# Exploring a nanobody against a bacterial DUF3800 domain-containing protein

The target is a bacterial DUF3800 domain-containing protein, possibly a single domain of it: MHAFNVYIDESGDEGFQFRDNNRGSSRWFVLSAAITRTDTDLETVKLVDRVRTQLGKPARADLHFRKLNHGQRLPYLAEISGAPLRTVSVLVHKPSLQSDAYSEKGLLYNYATRLLLERVSWLCRDARRDAQHKAKLIFSNRSNMSYTELCAYLARLQQRRDVRIDWSAVDCQNVAIFEHSKRMGLQIADAVASAVWSGVNPNGYGFTEPRYAEMLRRTMYRHKGARFGYGLKVLPAEIIANNPPPGADWLQGADWA

The starting nanobody, numbered sequentially rather than by an antibody scheme: QVQLQESGGGLVQAGGSLRLSCAASGTIFSLNIMGWYRQAPGKERELVAGILDDGYAGYADSVKSRFTISRDNAKNTVYLQMNSLKPEDTAVYYCAAVNAESSSRQYWGQGTQVTVSS

Structure prediction before any mutation:
Amino acid sequence: MHAFNVYIDESGDEGFQFRDNNRGSSRWFVLSAAITRTDTDLETVKLVDRVRTQLGKPARADLHFRKLNHGQRLPYLAEISGAPLRTVSVLVHKPSLQSDAYSEKGLLYNYATRLLLERVSWLCRDARRDAQHKAKLIFSNRSNMSYTELCAYLARLQQRRDVRIDWSAVDCQNVAIFEHSKRMGLQIADAVASAVWSGVNPNGYGFTEPRYAEMLRRTMYRHKGARFGYGLKVLPAEIIANNPPPGADWLQGADWA
Amino acid sequence: QVQLQESGGGLVQAGGSLRLSCAASGTIFSLNIMGWYRQAPGKERELVAGILDDGYAGYADSVKSRFTISRDNAKNTVYLQMNSLKPEDTAVYYCAAVNAESSSRQYWGQGTQVTVSS
């Protein structure tokens, strides 16, 4: 029996080919989870239906945050902000890793997944009503990783004593992968990842859009009042405090601590 | 201060094998990725293989199936087993390590020469 559904999607690419004027590979990679209780998960379906209506979209339209304009994004984020869900995002500033070893197939995504699942497991462990119940993991389908590869990586992590995932709180035996259109929770996870990504990744003119992430702040996992290290895990961990990349200094604000 | 010391380089005939080692010492925090790079004369340094602290490994296409990277976290040591060596593999091989949790500082070894004769 699962107490939570965890919908996982990413924004940005895994490449390390940084060209002038913010061209080439994205500077940031973001991996996000939208976490619902199983008994209220239907609210994700109702949420997406309300947004479709507000935006004048057909029934069953697949909502891709990156394809919406600013005016369409605001009502979508307002609905997510009011929903009974929590979010966790891992944000990786690829240039600041100072190592393109992460560009080898799967290393960046897998490492971000490990960090995400740590925080998801802590949140679910602390929020569950029955210690026997676990969270269901639901990943968005992606062309550069198969179900077999993902399951093999999770199995590898379970064999290690130094991995900080609480395996009592997450179900790694029954992981699901679906196309974005097949689960409303995955559309919401796409919006969360893209909103956070837009806040940190500069466009071709060097600007970021922090308002979208600000709208989602109340959904972000907090532990003893802190979001950093929990609902927002930044890699490198010290970069925001010490040397924020262009357009990411808004994360230094007290409301994010 | 983290220091990286490579060993195991040398001269080998084409088709032969070498095993490189890189031991990390000094003030050691979690080195969440370690890897091997190489630089041939007149060329830029290129990534050969990388490995996460959980053992997940990735390889450049030019060495896939011939080279195997591994690590022993208890010894803070990374290894590169190089089989079926070709003259094109001749280069100085450098060990690198990153602690991506702190201020991203990449540490480099001094390099070890690998020469593959025809």

None of these binders has been made or tested, and every structure and binding effect is a prediction.

## 1. I33L

Ile33, in the binder's CDR1, rests against the target's Ala101, Tyr102 and Leu107. Would swapping the starting design for the I33L mutant improve predicted binding? Yes, it is an improvement, and the mutant becomes our reference, the best design so far.

Leucine keeps Ala101 and Tyr102 but leaves Leu107, and the binder's Leu52 loses touch with Tyr102. These contacts don't explain the gain.

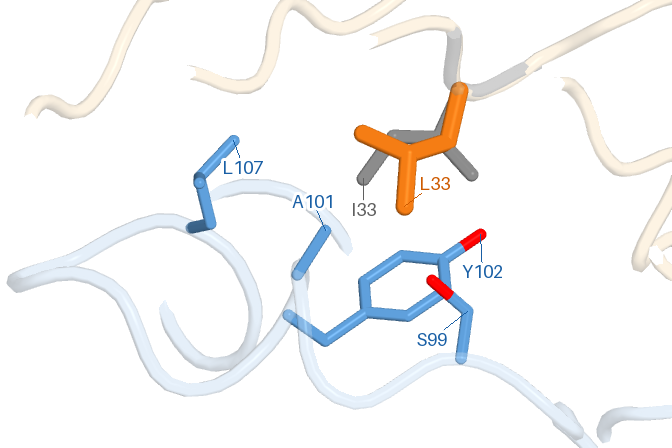
I33L beside the target's Ala101, Tyr102 and Leu107, with the old side chain gray, the new one orange and target residues blue. Here and below, any dashes link polar atoms that lie close in one sampled model; a bond that most other predictions lack is treated as absent in the text.

## 2. Y56F

Tyr56 in CDR2 lies against the target's Gly106, Leu107, Asn110 and Tyr153 and hydrogen-bonds to the Lys105 backbone. Does Y56F undermine what the reference does well? No, it keeps pace in the prediction, and the reference stands.

Phenylalanine loses the hydrogen bond but keeps the packing, suggesting that the ring matters more than its hydroxyl.

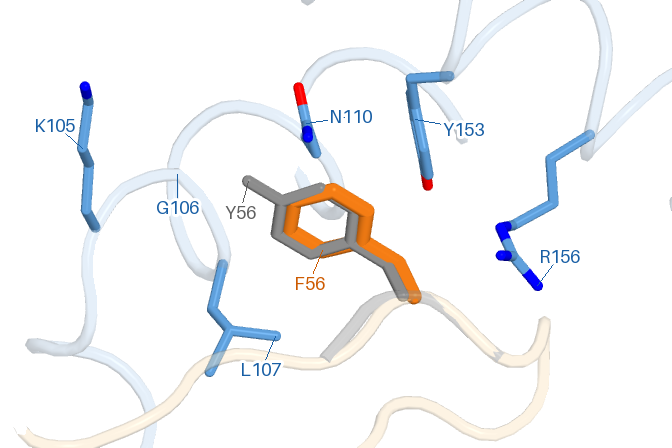
Y56F with the target's Lys105, Gly106, Leu107, Asn110 and Tyr153.

## 3. G50A

Gly50 in CDR2 only grazes the target's Leu107. Does G50A affect how the binder binds? It seems to: predicted binding improves, and this becomes the reference.

Alanine lightly brushes the target's Ala101 and Leu107, while the binder's Leu33 now reaches Leu107. The methyl group may fill a small gap or steady its neighbors.

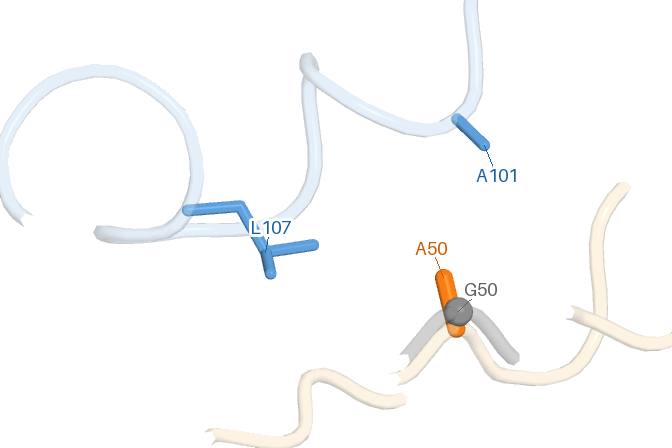
G50A near the target's Ala101 and Leu107.

## 4. Y56F, Y59T and N99R

The binder's Tyr56 sits against the target's Gly106, Leu107, Asn110 and Tyr153, Tyr59 skims Glu104, and CDR3's Asn99 has no lasting contact. Would we do better with Y56F, Y59T and N99R together? Yes, predicted binding improves, and all three enter the reference.

Phe56 keeps the ring's packing, Thr59 still skims Glu104, and Arg99 finds no steady partner. Elsewhere, the binder's Ala50 settles against the target's Ala101, and its Ser102 forms backbone hydrogen bonds with Ala237 and Glu238. The benefit may be indirect, and no single mutation can claim it.

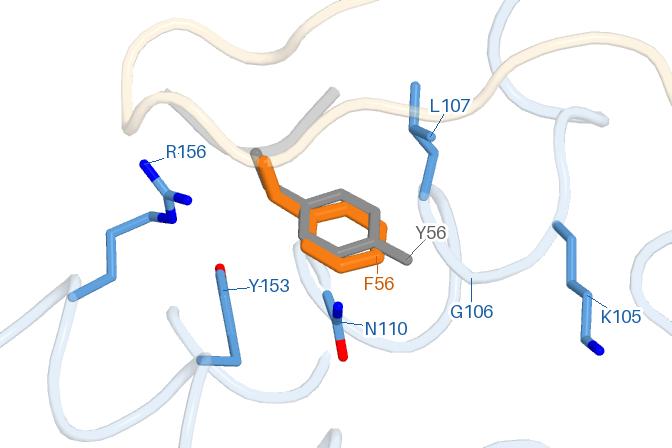
Y56F amid the target's Gly106, Leu107, Asn110 and Tyr153.

## 5. G58K

Gly58 in CDR2 makes glancing contact with the target's Glu104 and Leu107. Does G58K undercut the reference? Yes, predicted binding is far weaker.

Lysine leans on the target's Glu104 and forms a salt bridge with Glu149, but the binder's Tyr37 and Ala50 lose their hold on Ala101. That trade alone doesn't explain so large a drop.

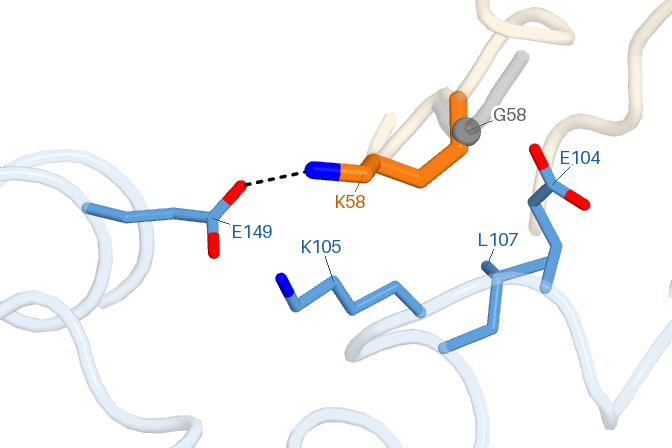
G58K with the target's Glu104, Leu107 and Glu149.

## 6. N32F

Asn32 in CDR1 nestles against the target's Tyr102 and Tyr111, hydrogen-bonding to each. Does N32F change binding? It seems to: the modelled interaction weakens, so Asn32 stays.

Phenylalanine makes no steady contact, and the binder's Ser102 loses its backbone bonds. The tyrosine hydroxyls probably favor a compact polar partner.

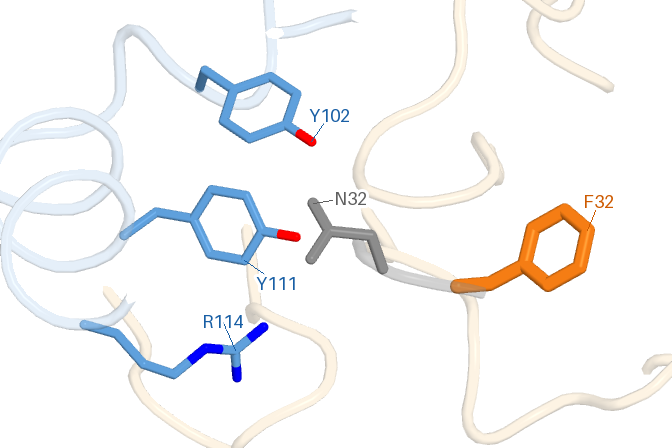
N32F near the target's Tyr102 and Tyr111.

## 7. F56G

The binder's Phe56 covers the target's Gly106, Leu107, Asn110 and Tyr153. Would the F56G mutant be a step up? No, it is a large predicted setback.

Glycine hardly reaches this surface, and CDR3 loses contacts too. Since tyrosine and phenylalanine perform alike here, the ring's broad packing is likely what counts.

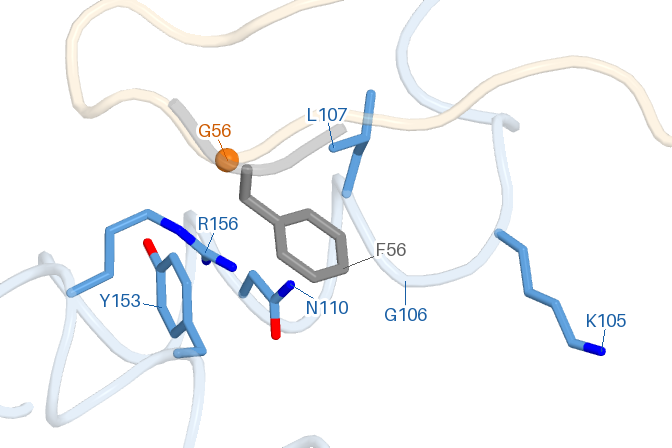
F56G with the target's Gly106, Leu107, Asn110 and Tyr153.

## 8. D54S

Asp54 in CDR2 forms a salt bridge with the target's Arg114, hydrogen-bonds to Tyr153 and touches Leu157. Does D54S erode the reference's strengths? Yes, predicted binding falls sharply.

Serine retains only faint contacts, and the binder's Asp53 ends up near the target's similarly charged Asp162. A short, neutral side chain apparently cannot replace a carboxylate that serves both arginine and tyrosine.

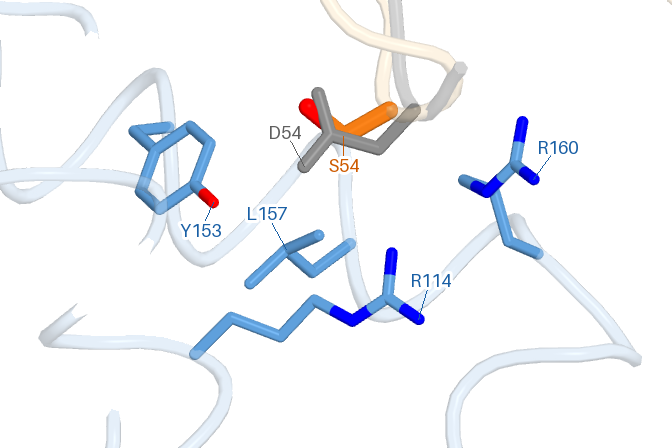
D54S with the target's Arg114, Tyr153 and Leu157.

## 9. L52F, S102T and S103T

The binder's Leu52 presses against the target's Leu107 and Tyr111. In CDR3, Ser102 bonds to the backbone of the target's Ala237 and Glu238, while Ser103 grazes Pro236 and Glu238. Do L52F, S102T and S103T affect binding? They seem to: the prediction is far worse.

No reliable bound arrangement emerges. A ring at 52 might crowd the interface, or branched threonines might distort the loop, but the effects can't be separated.

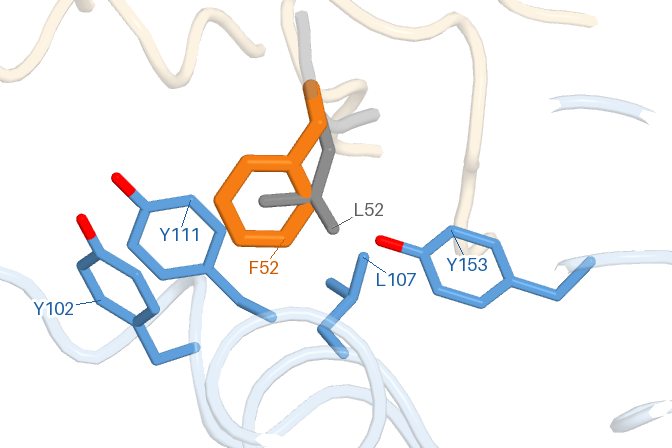
L52F near the target's Leu107 and Tyr111.

## 10. L33I, S102D and S104L

The binder's Leu33 contacts the target's Ala101, Tyr102 and Leu107, Ser102 pairs with the Ala237 and Glu238 backbone, and Ser104 hydrogen-bonds to the Leu97 backbone. Would adopting L33I, S102D and S104L help? No, it is a major predicted setback.

Ile33 keeps the same partners. Asp102 loses the backbone bonds and sits near the target's negative Glu238, while Leu104 trades its hydrogen bond for contact with Leu235 and Pro236. Repulsion and a loosened CDR3 are plausible causes, though neither is isolated.

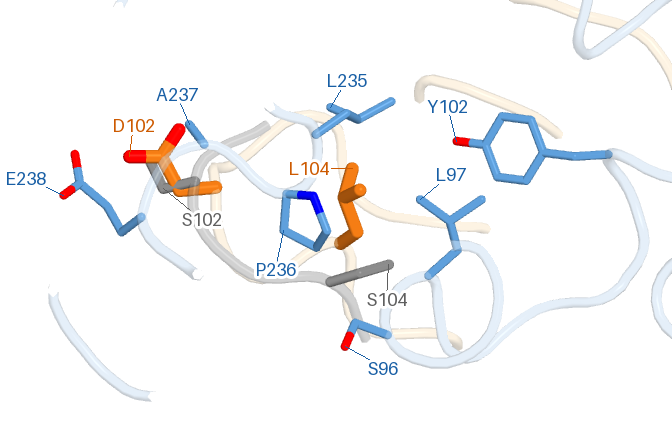
S104L and S102D with the target's Leu97, Leu235, Pro236, Ala237 and Glu238.

## 11. N32F, A50G and F56Y

The binder's Asn32 bonds to the target's Tyr102 and Tyr111, Ala50 touches Ala101, and Phe56 lies across Gly106, Leu107, Asn110 and Tyr153. Do N32F, A50G and F56Y undermine the reference? Yes, heavily, according to the prediction.

Phe32 again finds no stable partner, Gly50 only brushes the target, and Tyr56 preserves the ring's packing. Earlier single mutants point to positions 32 and 50 as the likely sources of the loss.

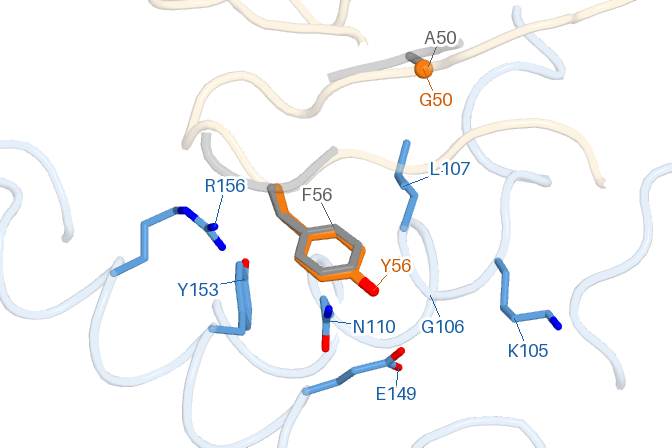
F56Y and A50G with the target's Gly106, Leu107, Asn110 and Tyr153.

## 12. L33R, I51L and D53K

The binder's Leu33 sits against the target's Ala101, Tyr102 and Leu107, and Ile51 skims Leu107. Asp53 forms a salt bridge with the target's Arg114 and a backbone hydrogen bond to Arg160. Do L33R, I51L and D53K alter binding? They seem to: expected binding is much weaker.

The complex can't be modelled with confidence. Arginine would put charge into a hydrophobic patch, and lysine would face the positive Arg114, so either could contribute.

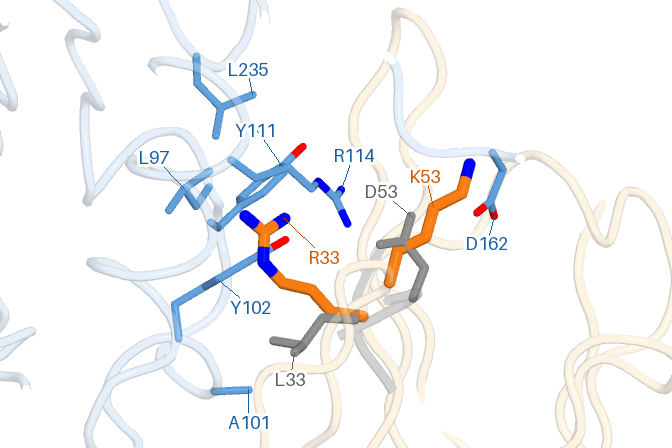
L33R and D53K laid onto the reference's pose, near the target's Ala101, Tyr102 and Arg114.

## 13. L52Y, V98L and S103R

The binder's Leu52 meets the target's Leu107 and Tyr111, Val98 rests on Ser99 and Tyr102, and Ser103 brushes Pro236 and Glu238. Would switching to L52Y, V98L and S103R pay off? No, it is a severe predicted setback.

The binder's placement is too uncertain to read contacts. Both mutants with a ring at 52 fare badly, hinting at limited room, but both also carry other mutations.

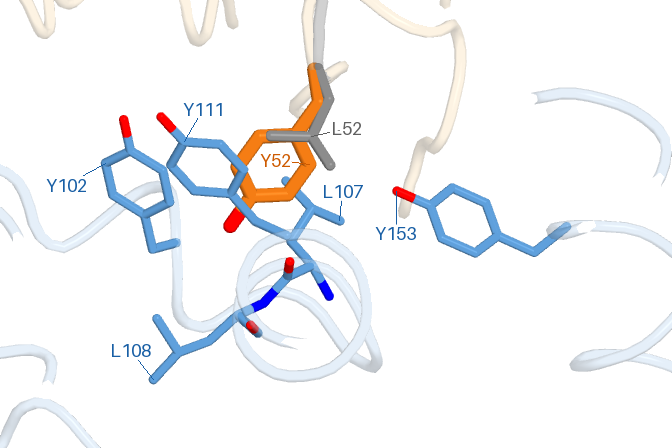
L52Y laid onto the reference's pose, near the target's Leu107 and Tyr111.

## 14. G58R

The binder's Gly58 lightly touches the target's Glu104 and Leu107. Does G58R compromise the reference? No, it keeps pace in the prediction, and the reference is unchanged.

Arginine lies along the target's Glu104 and hydrogen-bonds to the Lys105 backbone, perhaps offsetting contacts lost by the binder's Tyr37 and Ala50. Lysine causes similar losses, so the contacts leave the gap between these mutants largely unexplained.

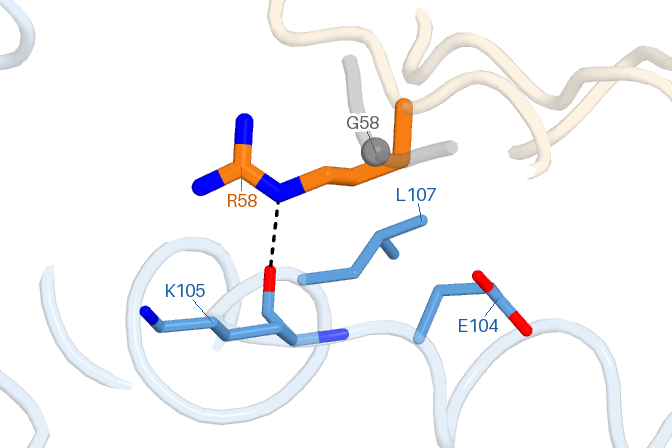
G58R with the target's Glu104, Lys105 and Leu107.

## 15. N32R

The binder's Asn32 hydrogen-bonds to the target's Tyr102 and Tyr111. Does N32R make a difference? It seems to: predicted binding weakens greatly.

Arginine keeps Tyr111 but gives up Tyr102 and brings positive charge near the target's Arg114. As with phenylalanine, the binder's Ser102 loses its backbone bonds. Bulk seems unwelcome here, and repulsion may add to the cost.

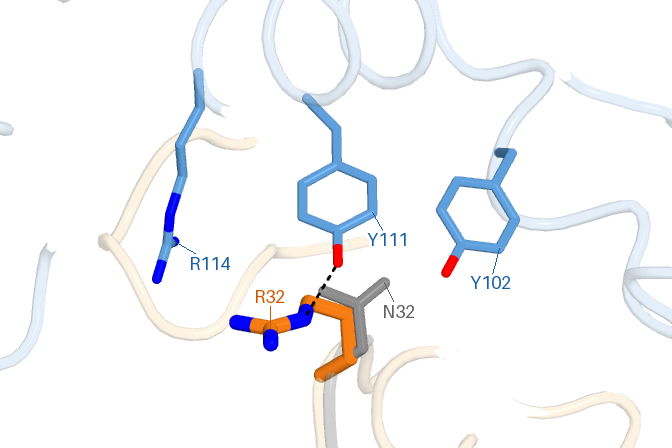
N32R with the target's Tyr102, Tyr111 and Arg114.

## 16. T59N, V98F and Q106N

The binder's Thr59 grazes the target's Glu104, Val98 contacts Ser99 and Tyr102, and Gln106 hydrogen-bonds to Ser99. Would T59N, V98F and Q106N give us a better binder? No, the prediction is a setback.

Asn59 changes little, Phe98 exchanges the target's Tyr102 for Ala101, and Asn106 bonds to the Gln98 backbone instead. The binder's Ser102 also loses its bond to Ala237. A shifted CDR3 may be responsible, but no mutation can be singled out.

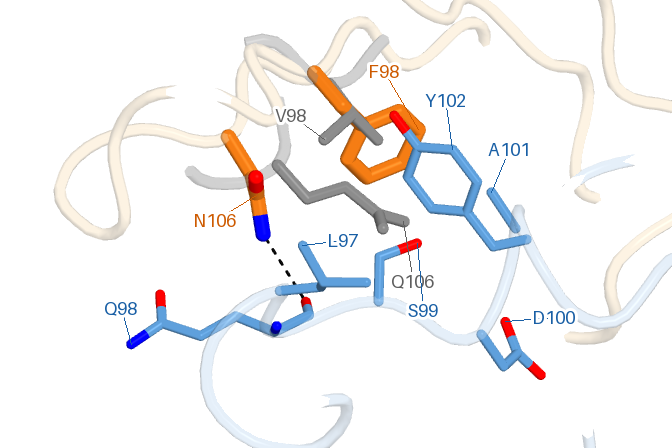
Q106N and V98F with the target's Gln98, Ser99, Ala101 and Tyr102.

## What this target wants

The best design is mutant 4, carrying I33L, G50A, Y56F, Y59T and N99R. Its interface is modelled confidently, and its predicted binding is far better than the starting design's.

Its sequence: QVQLQESGGGLVQAGGSLRLSCAASGTIFSLNLMGWYRQAPGKERELVAAILDDGFAGTADSVKSRFTISRDNAKNTVYLQMNSLKPEDTAVYYCAAVRAESSSRQYWGQGTQVTVSS

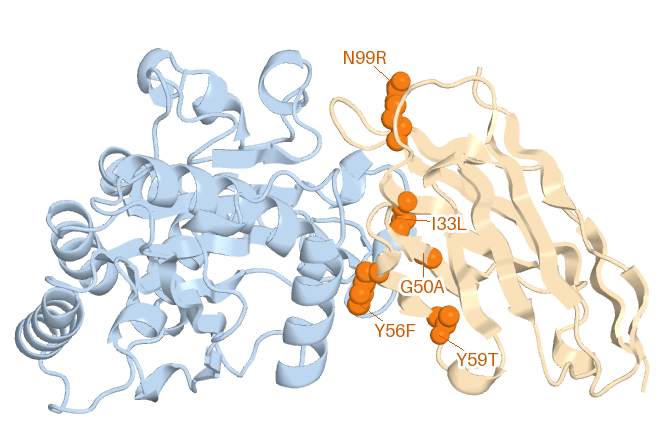
The final complex, with the target pale blue, the binder pale orange and side chains that differ from the start as orange spheres.

The predictions favor a hydrophobic core around the target's Ala101, Tyr102, Leu107 and Tyr111, supplied by the binder's Leu33, Ala50 and Leu52, with an aromatic ring at 56 reaching Tyr153. Around it, they favor compact, polar Asn32 against the target's Tyr102 and Tyr111, and acidic Asp54 against Arg114, which Asp53 also engages. In CDR3, the best design uses Val98 against the target's Tyr102 and small serines at 102 and 104 to engage the target's backbone.

Single mutants argue against bulk at binder position 32, removing the ring at 56, serine at 54 and lysine at 58. Combined mutants caution, less firmly, against rings at 52, positive charge at 33 or 53, and negative charge facing the target's Glu238.